# Design review: a minibinder against the stefin-3-like protein of Dasyatidae

Target sequence: MSSTVLKADDKVKDILTKVRPAVEKKCSQKATSFEPIEYRVSEVIGTMYLVKVDTGFTHNYLHVEIYDSPCGGPFLVAQAENNMRNDHLVPLVWRE

Starting binder: QNLEVYRQVIIAGQAALGPDGKLSEAQIDQLMKMAIKKFPGISEKNLRLAFDLVEKYAKKGAFSEKDRNRAFREFKRELAAQ

Structure prediction before any mutation:
Amino acid sequence: MSSTVLKADDKVKDILTKVRPAVEKKCSQKATSFEPIEYRVSEVIGTMYLVKVDTGFTHNYLHVEIYDSPCGGPFLVAQAENNMRNDHLVPLVWRE
Amino acid sequence: QNLEVYRQVIIAGQAALGPDGKLSEAQIDQLMKMAIKKFPGISEKNLRLAFDLVEKYAKKGAFSEKDRNRAFREFKRELAAQ
């Protein structure tokens, strides 16, 4: 995963929109906003996005991993809730 | 080898799974070619292992986040045994 954090742009907004139903289904609380703030990207085979999402709650920013490729996707890989706005985007690997 | 790379290889395999829970040889060849292009020194044996583990856990008719985590844990164990 690149260490560079990118400001949310049209590309990540499109990607997030496509997986929004899956993200909302896993959320413990219904968001009043659903705005990407910033993201990190990795291109190994296809593209992995790690996106910080503003839900309208000051203590509930989401970190959302999304995979996209010509072979399949975009789909939600993993998500973490209850982050603060300034919590660093850290890969969500190794969740059991 | 970089474990994050292999985690993303497993996720790519998940994305390419057919409705029968299998990866065709053509899909495996394509995915291996893409990985080798990005990482020329990557082990083809370990790439094949990663795809085999995707298919192993896909037998349940779906490939969940838990299945992916199980496949990756087994992958790490196999690497350590080499």

All structures and changes in binding described here were computed, not measured.

## 1. Mutant Q8F, M34D, F39N

Next to the starting design, the Q8F, M34D, F39N mutant was predicted to bind better. On helix 1, Phe8 traded glutamine's hydrogen bond to target Ser42 for packing across Ser42, Val44 and Met48. Asp34 on helix 2 and Asn39 in the following loop replaced hydrophobic contacts at target Ile45 and Val44 with hydrogen bonds to the backbone of Gly46 and Val44, respectively. The pose shifted, bringing binder Ile11 against target Val93 and Trp94. Individual contributions were unresolved, and this mutant became the current lead.

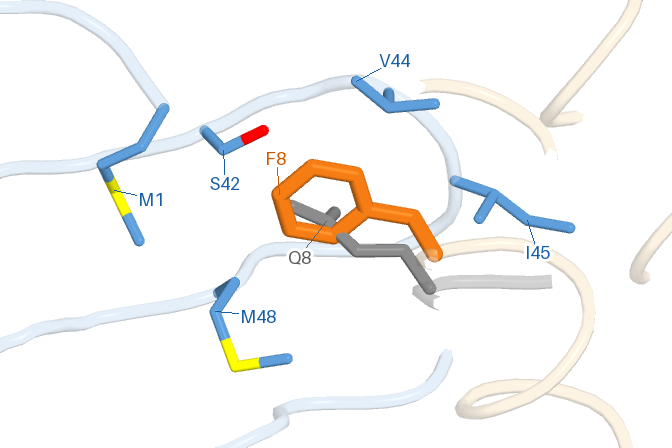
Q8F beside target Ser42, Val44 and Met48, with the old side chain gray, the new one orange and target residues blue. Dashes in these pictures mark polar contacts in a single prediction; the description keeps to bonds found in a majority of the models.

## 2. Mutant F8Q, D34E, E65D

Predicted affinity decreased from the current lead following F8Q, D34E and E65D. Gln8 recovered its hydrogen bond to target Ser42, and Asp65 on binder helix 4 formed a salt bridge with target Lys26. However, the longer Glu34 lay against target Ile45 and no longer bonded to Gly46. Losing that bond or the aromatic ring may have outweighed the gains.

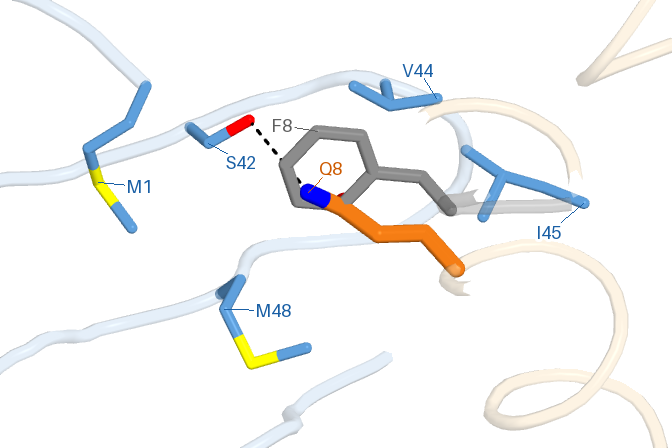
F8Q beside target Ser42, Val44 and Met48.

## 3. Mutant V5A, A35R, R68I

Together, V5A, A35R and R68I destabilized the modelled complex. Binder positions 5 and 68 lost their contacts with target Val44 and Trp94, respectively. Where Ala35 had fitted against target Ile45, the much larger arginine only grazed Val44, and the binder shifted.

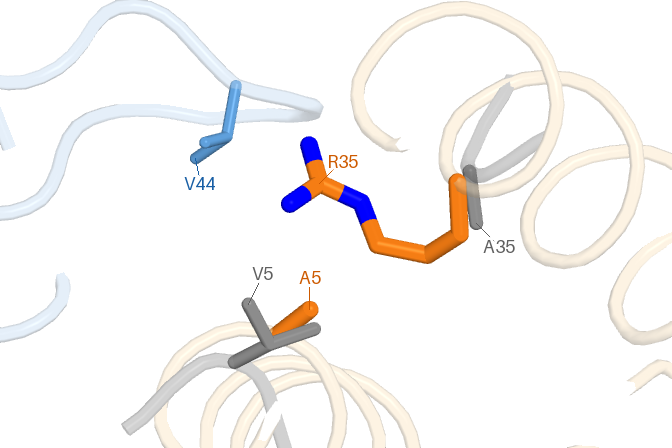
A35R and V5A near target Val44, with the old binder overlaid on the new pose.

## 4. Mutant R7W

Compared with the current lead, the R7W mutant was predicted to bind far worse. Arg7 on helix 1 had rested against target Trp94 and formed a salt bridge with Glu96. The bulky, neutral tryptophan met target Val93 instead, in an altered pose that separated binder Ile11 from target Val93 and Trp94.

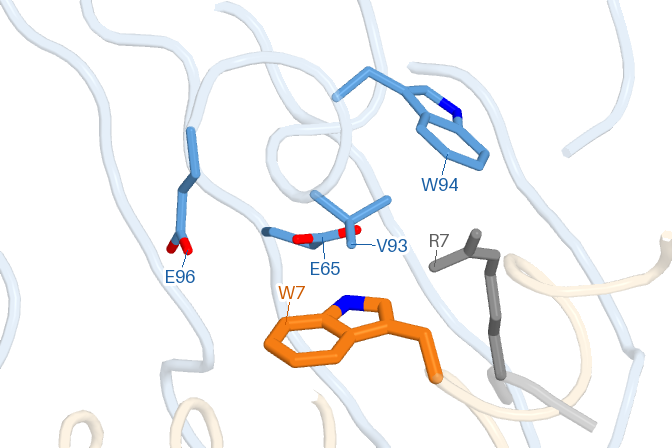
R7W with target Glu65, Val93, Trp94 and Glu96.

## 5. Mutant A12V

Computed affinity fell sharply following A12V. Ala12 on helix 1 had nestled against target Ile45 and Tyr67. A branched side chain may not fit there, but the mutant could not be placed reliably, so its contacts could not confirm this.

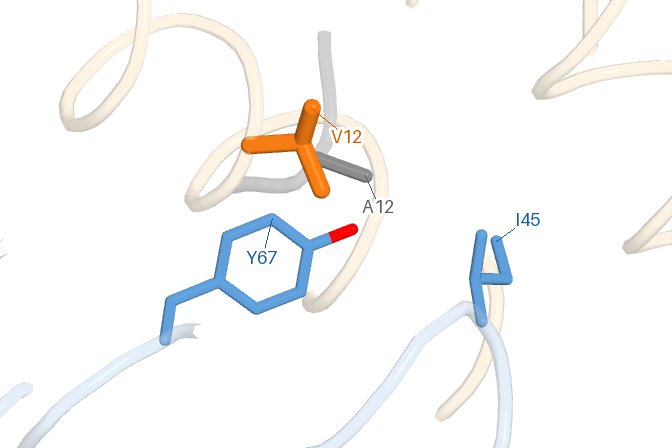
A12V with target Ile45 and Tyr67.

## 6. Mutant L49K, N69H

The L49K and N69H substitutions stabilized the predicted complex. On helix 4, Asn69 had only brushed target Trp94, whereas the histidine packed against Trp94 and Glu96. Binder Arg68 also gained a hydrogen bond to the backbone of target Val93. Position 49 on helix 3 made no lasting target contact in either form, so His69 was the likelier contributor, though it was not tested alone. Both substitutions entered the current lead.

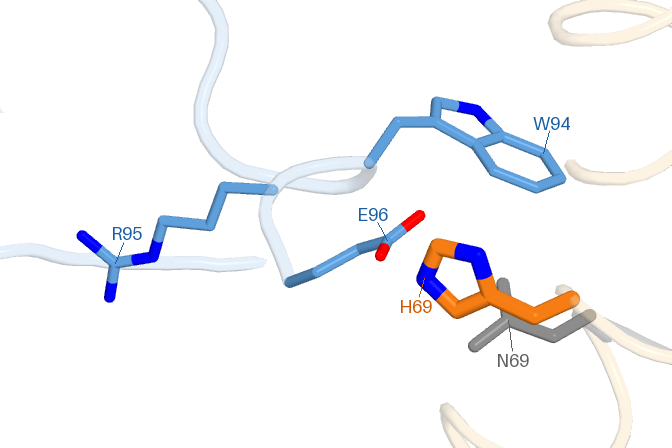
N69H with target Trp94, Arg95 and Glu96.

## 7. Mutant N39F, H69N

The N39F, H69N mutant was predicted to bind far worse than the current lead. Phe39 touched target Val44 and Ile45, but its ring could not replace asparagine's hydrogen bond to the Val44 backbone. Asn69 kept contact with target Glu96 and lost Trp94. Either reversion could have contributed.

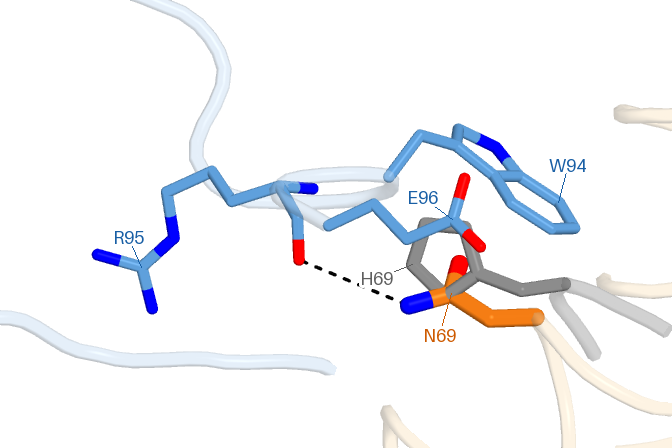
H69N with target Trp94, Arg95 and Glu96.

## 8. Mutant A35G, R68N

Expected affinity dropped steeply following A35G and R68N. Without alanine's methyl group, Gly35 scarcely reached target Ile45, and glycine also tends to loosen helices. Asn68 packed against and hydrogen-bonded to target Trp94, but lacked arginine's packing and backbone bond at Val93.

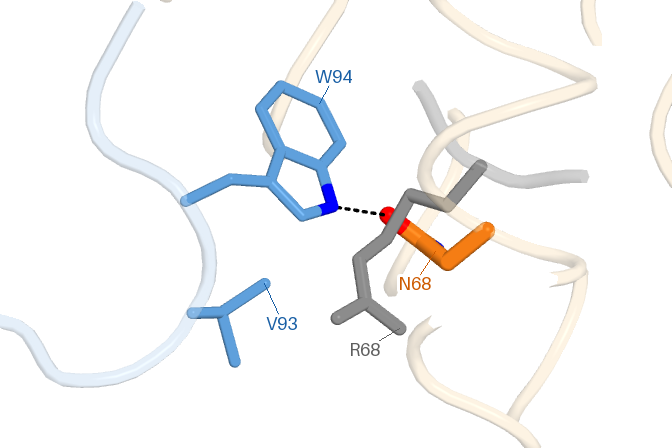
R68N with target Val93 and Trp94.

## 9. Mutant K38Q

K38Q alone greatly destabilized the modelled complex. Lys38 on helix 2 had lain along target Glu43 and Val44 and hydrogen-bonded to the Gly46 backbone. Glutamine kept only the Val44 contact, and the pose moved, taking binder Arg7 and Ile10 off target Trp94. Lysine's reach and charge probably helped set the binder's orientation.

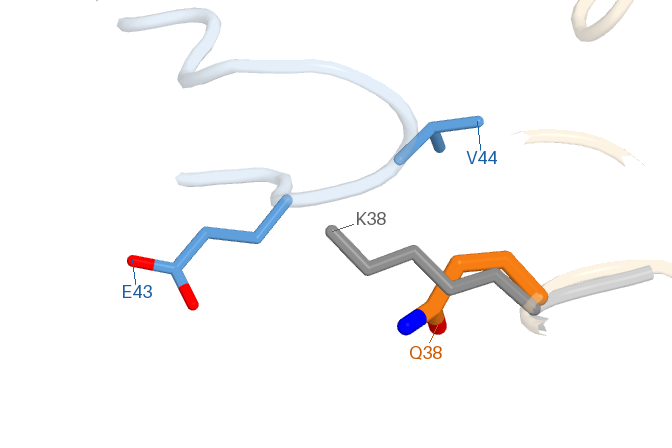
K38Q near target Glu43 and Val44, with the old binder overlaid on the new pose.

## 10. Mutant R7W

Against the current lead, which now carried Lys49 and His69, the R7W mutant was again predicted to bind far worse. Position 7 switched from target Trp94 to Val93, and binder Ile10 and Ile11 also lost Trp94. New hydrogen bonds from binder Glu4 to target Met1 and Trp94 apparently could not compensate.

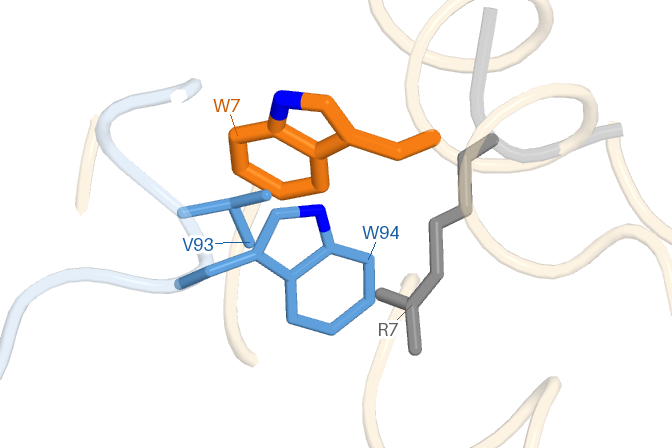
R7W with target Val93 and Trp94.

## 11. Mutant V5T, R68S

Predicted affinity decreased greatly following V5T and R68S. Threonine, similar to valine in shape but more polar, lost the contact with target Val44. The short Ser68 retained none of arginine's contacts with target Val93 and Trp94, and the binder settled into a different pose.

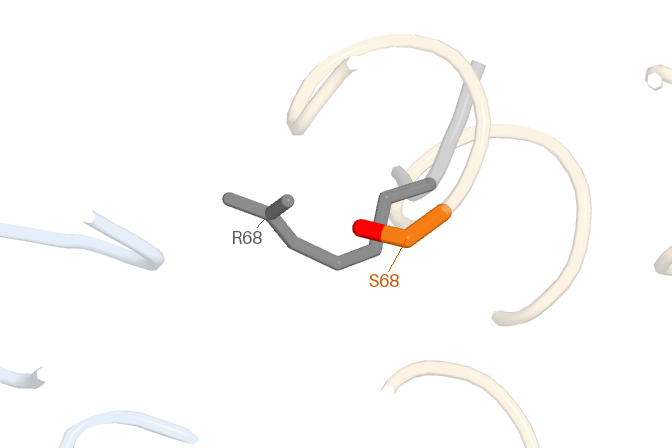
R68S, with the old binder overlaid on the new pose.

## 12. Mutant Q27Y

Q27Y strongly destabilized the computed complex. On helix 2, tyrosine touched target Cys71 as glutamine had. Nearby, however, binder Leu31 and Asp34 lost target Pro70, and binder Lys38 lost target Glu43, suggesting that the larger ring disturbed how the helix was seated.

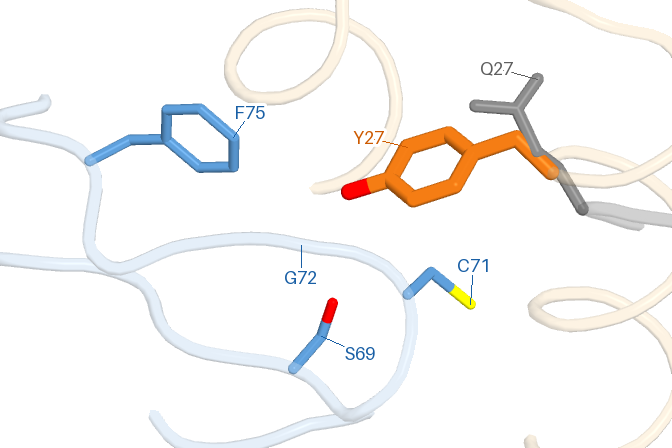
Q27Y with target Ser69, Cys71, Gly72 and Phe75.

## 13. Mutant R7K, I10L, I11T

Next to the current lead, the R7K, I10L, I11T mutant was expected to bind far worse. On helix 1, Lys7 and Leu10 both stayed against target Trp94. Thr11 kept target Met48 and Val93, but lost Tyr67 and exchanged packing against Trp94 for a hydrogen bond. A smaller, polar residue in this hydrophobic cluster was a plausible cause, though not an isolated one.

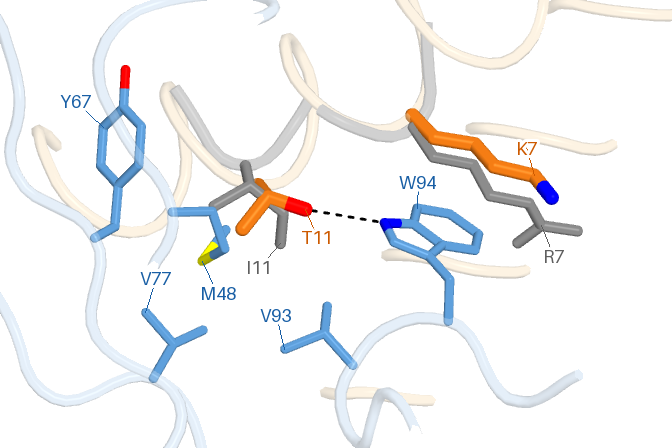
I11T and R7K with target Met48, Tyr67, Val77, Val93 and Trp94.

## 14. Mutant F8H, R68Y

Modelled affinity fell far below that of the current lead following F8H and R68Y. The smaller, more polar His8 kept target Val44 and Met48 but lost Ser42. Tyr68 retained target Trp94 without arginine's hold on Val93. Elsewhere, binder Arg7 and Ile10 came off target Trp94, and binder Ile11 off target Tyr67.

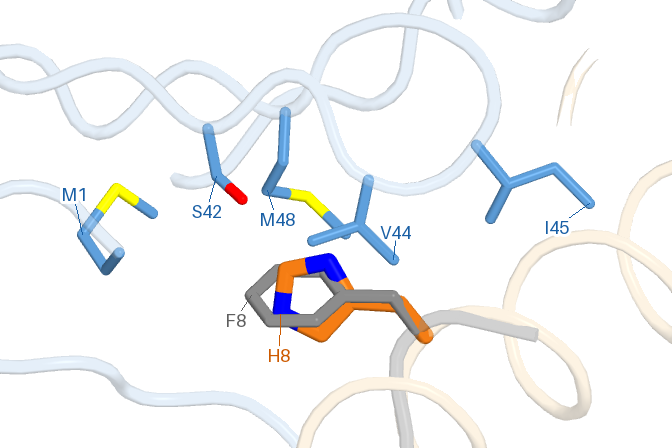
F8H beside target Ser42, Val44 and Met48.

## 15. Mutant V5I, H69N

V5I with H69N destabilized the predicted complex. Ile5 preserved valine's contact with target Val44. Asn69 only skimmed target Trp94, and binder Arg68 lost its bond to the backbone of target Val93. This mirrored mutant 6, again suggesting a role for His69 without isolating it.

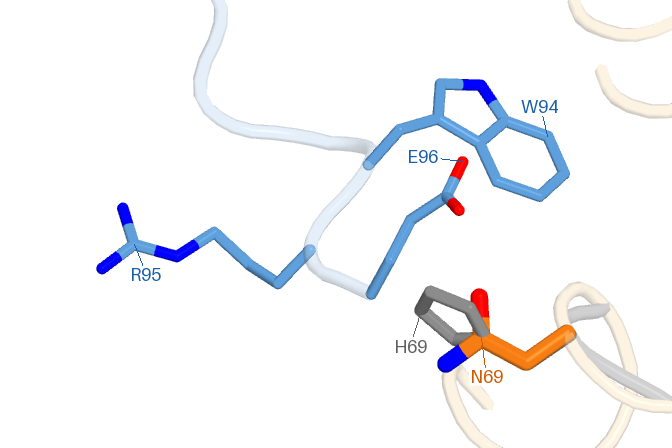
H69N with target Trp94, Arg95 and Glu96.

## 16. Mutant Q30I

The Q30I mutant was predicted to bind better than the current lead. Gln30 on helix 2 had touched target Cys71 and hydrogen-bonded to the Pro70 backbone. Isoleucine gave up that bond and packed against both residues, probably a better match for their nonpolar side chains. The substitution was kept.

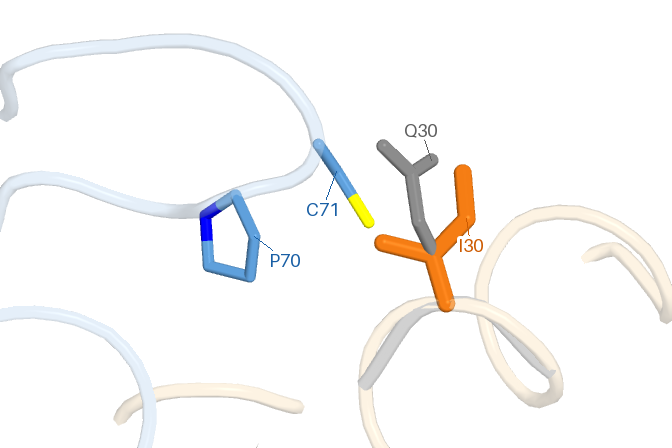
Q30I with target Pro70 and Cys71.

## The resulting design

Mutant 16 was the best overall, carrying Q8F, Q30I, M34D, F39N, L49K and N69H. It was predicted to bind far better than the starting design, and its interface was modelled with confidence.

Final binder: QNLEVYRFVIIAGQAALGPDGKLSEAQIDILMKDAIKKNPGISEKNLRKAFDLVEKYAKKGAFSEKDRHRAFREFKRELAAQ

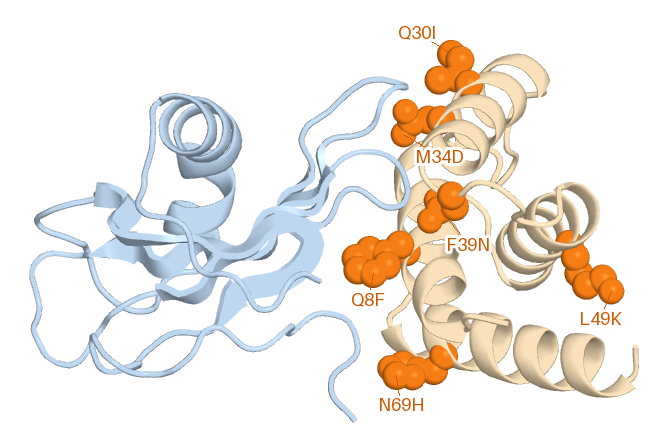
The final complex, with the target pale blue, the binder pale orange and side chains that differ from the start shown as orange spheres.

## What this target wants from a binder

The predictions favored a hydrophobic face on helix 1, with Phe8 over target Val44 and Met48, Ile11 among target Met48, Tyr67, Val93 and Trp94, and a small Ala12 against target Ile45 and Tyr67.

Along helix 2 and the following loop, they favored polar side chains that reached the target backbone: Asp34 and Lys38 at target Gly46, and Asn39 at target Val44. Nonpolar residues suited the neighboring side chains, with Ala35 against target Ile45 and Ile30 against target Pro70 and Cys71.

They also favored surrounding target Trp94 with binder Arg7, Ile10, Ile11, Arg68, His69 and Phe72, with Arg68 bonded to the backbone of target Val93.

Single substitutions gave the firmest predictions, supporting isoleucine at binder position 30 and warning against tryptophan at 7, valine at 12, tyrosine at 27 and glutamine at 38. Combined substitutions argued more tentatively against polar residues at 8 and 11, and against replacing Ala35, Arg68 or His69.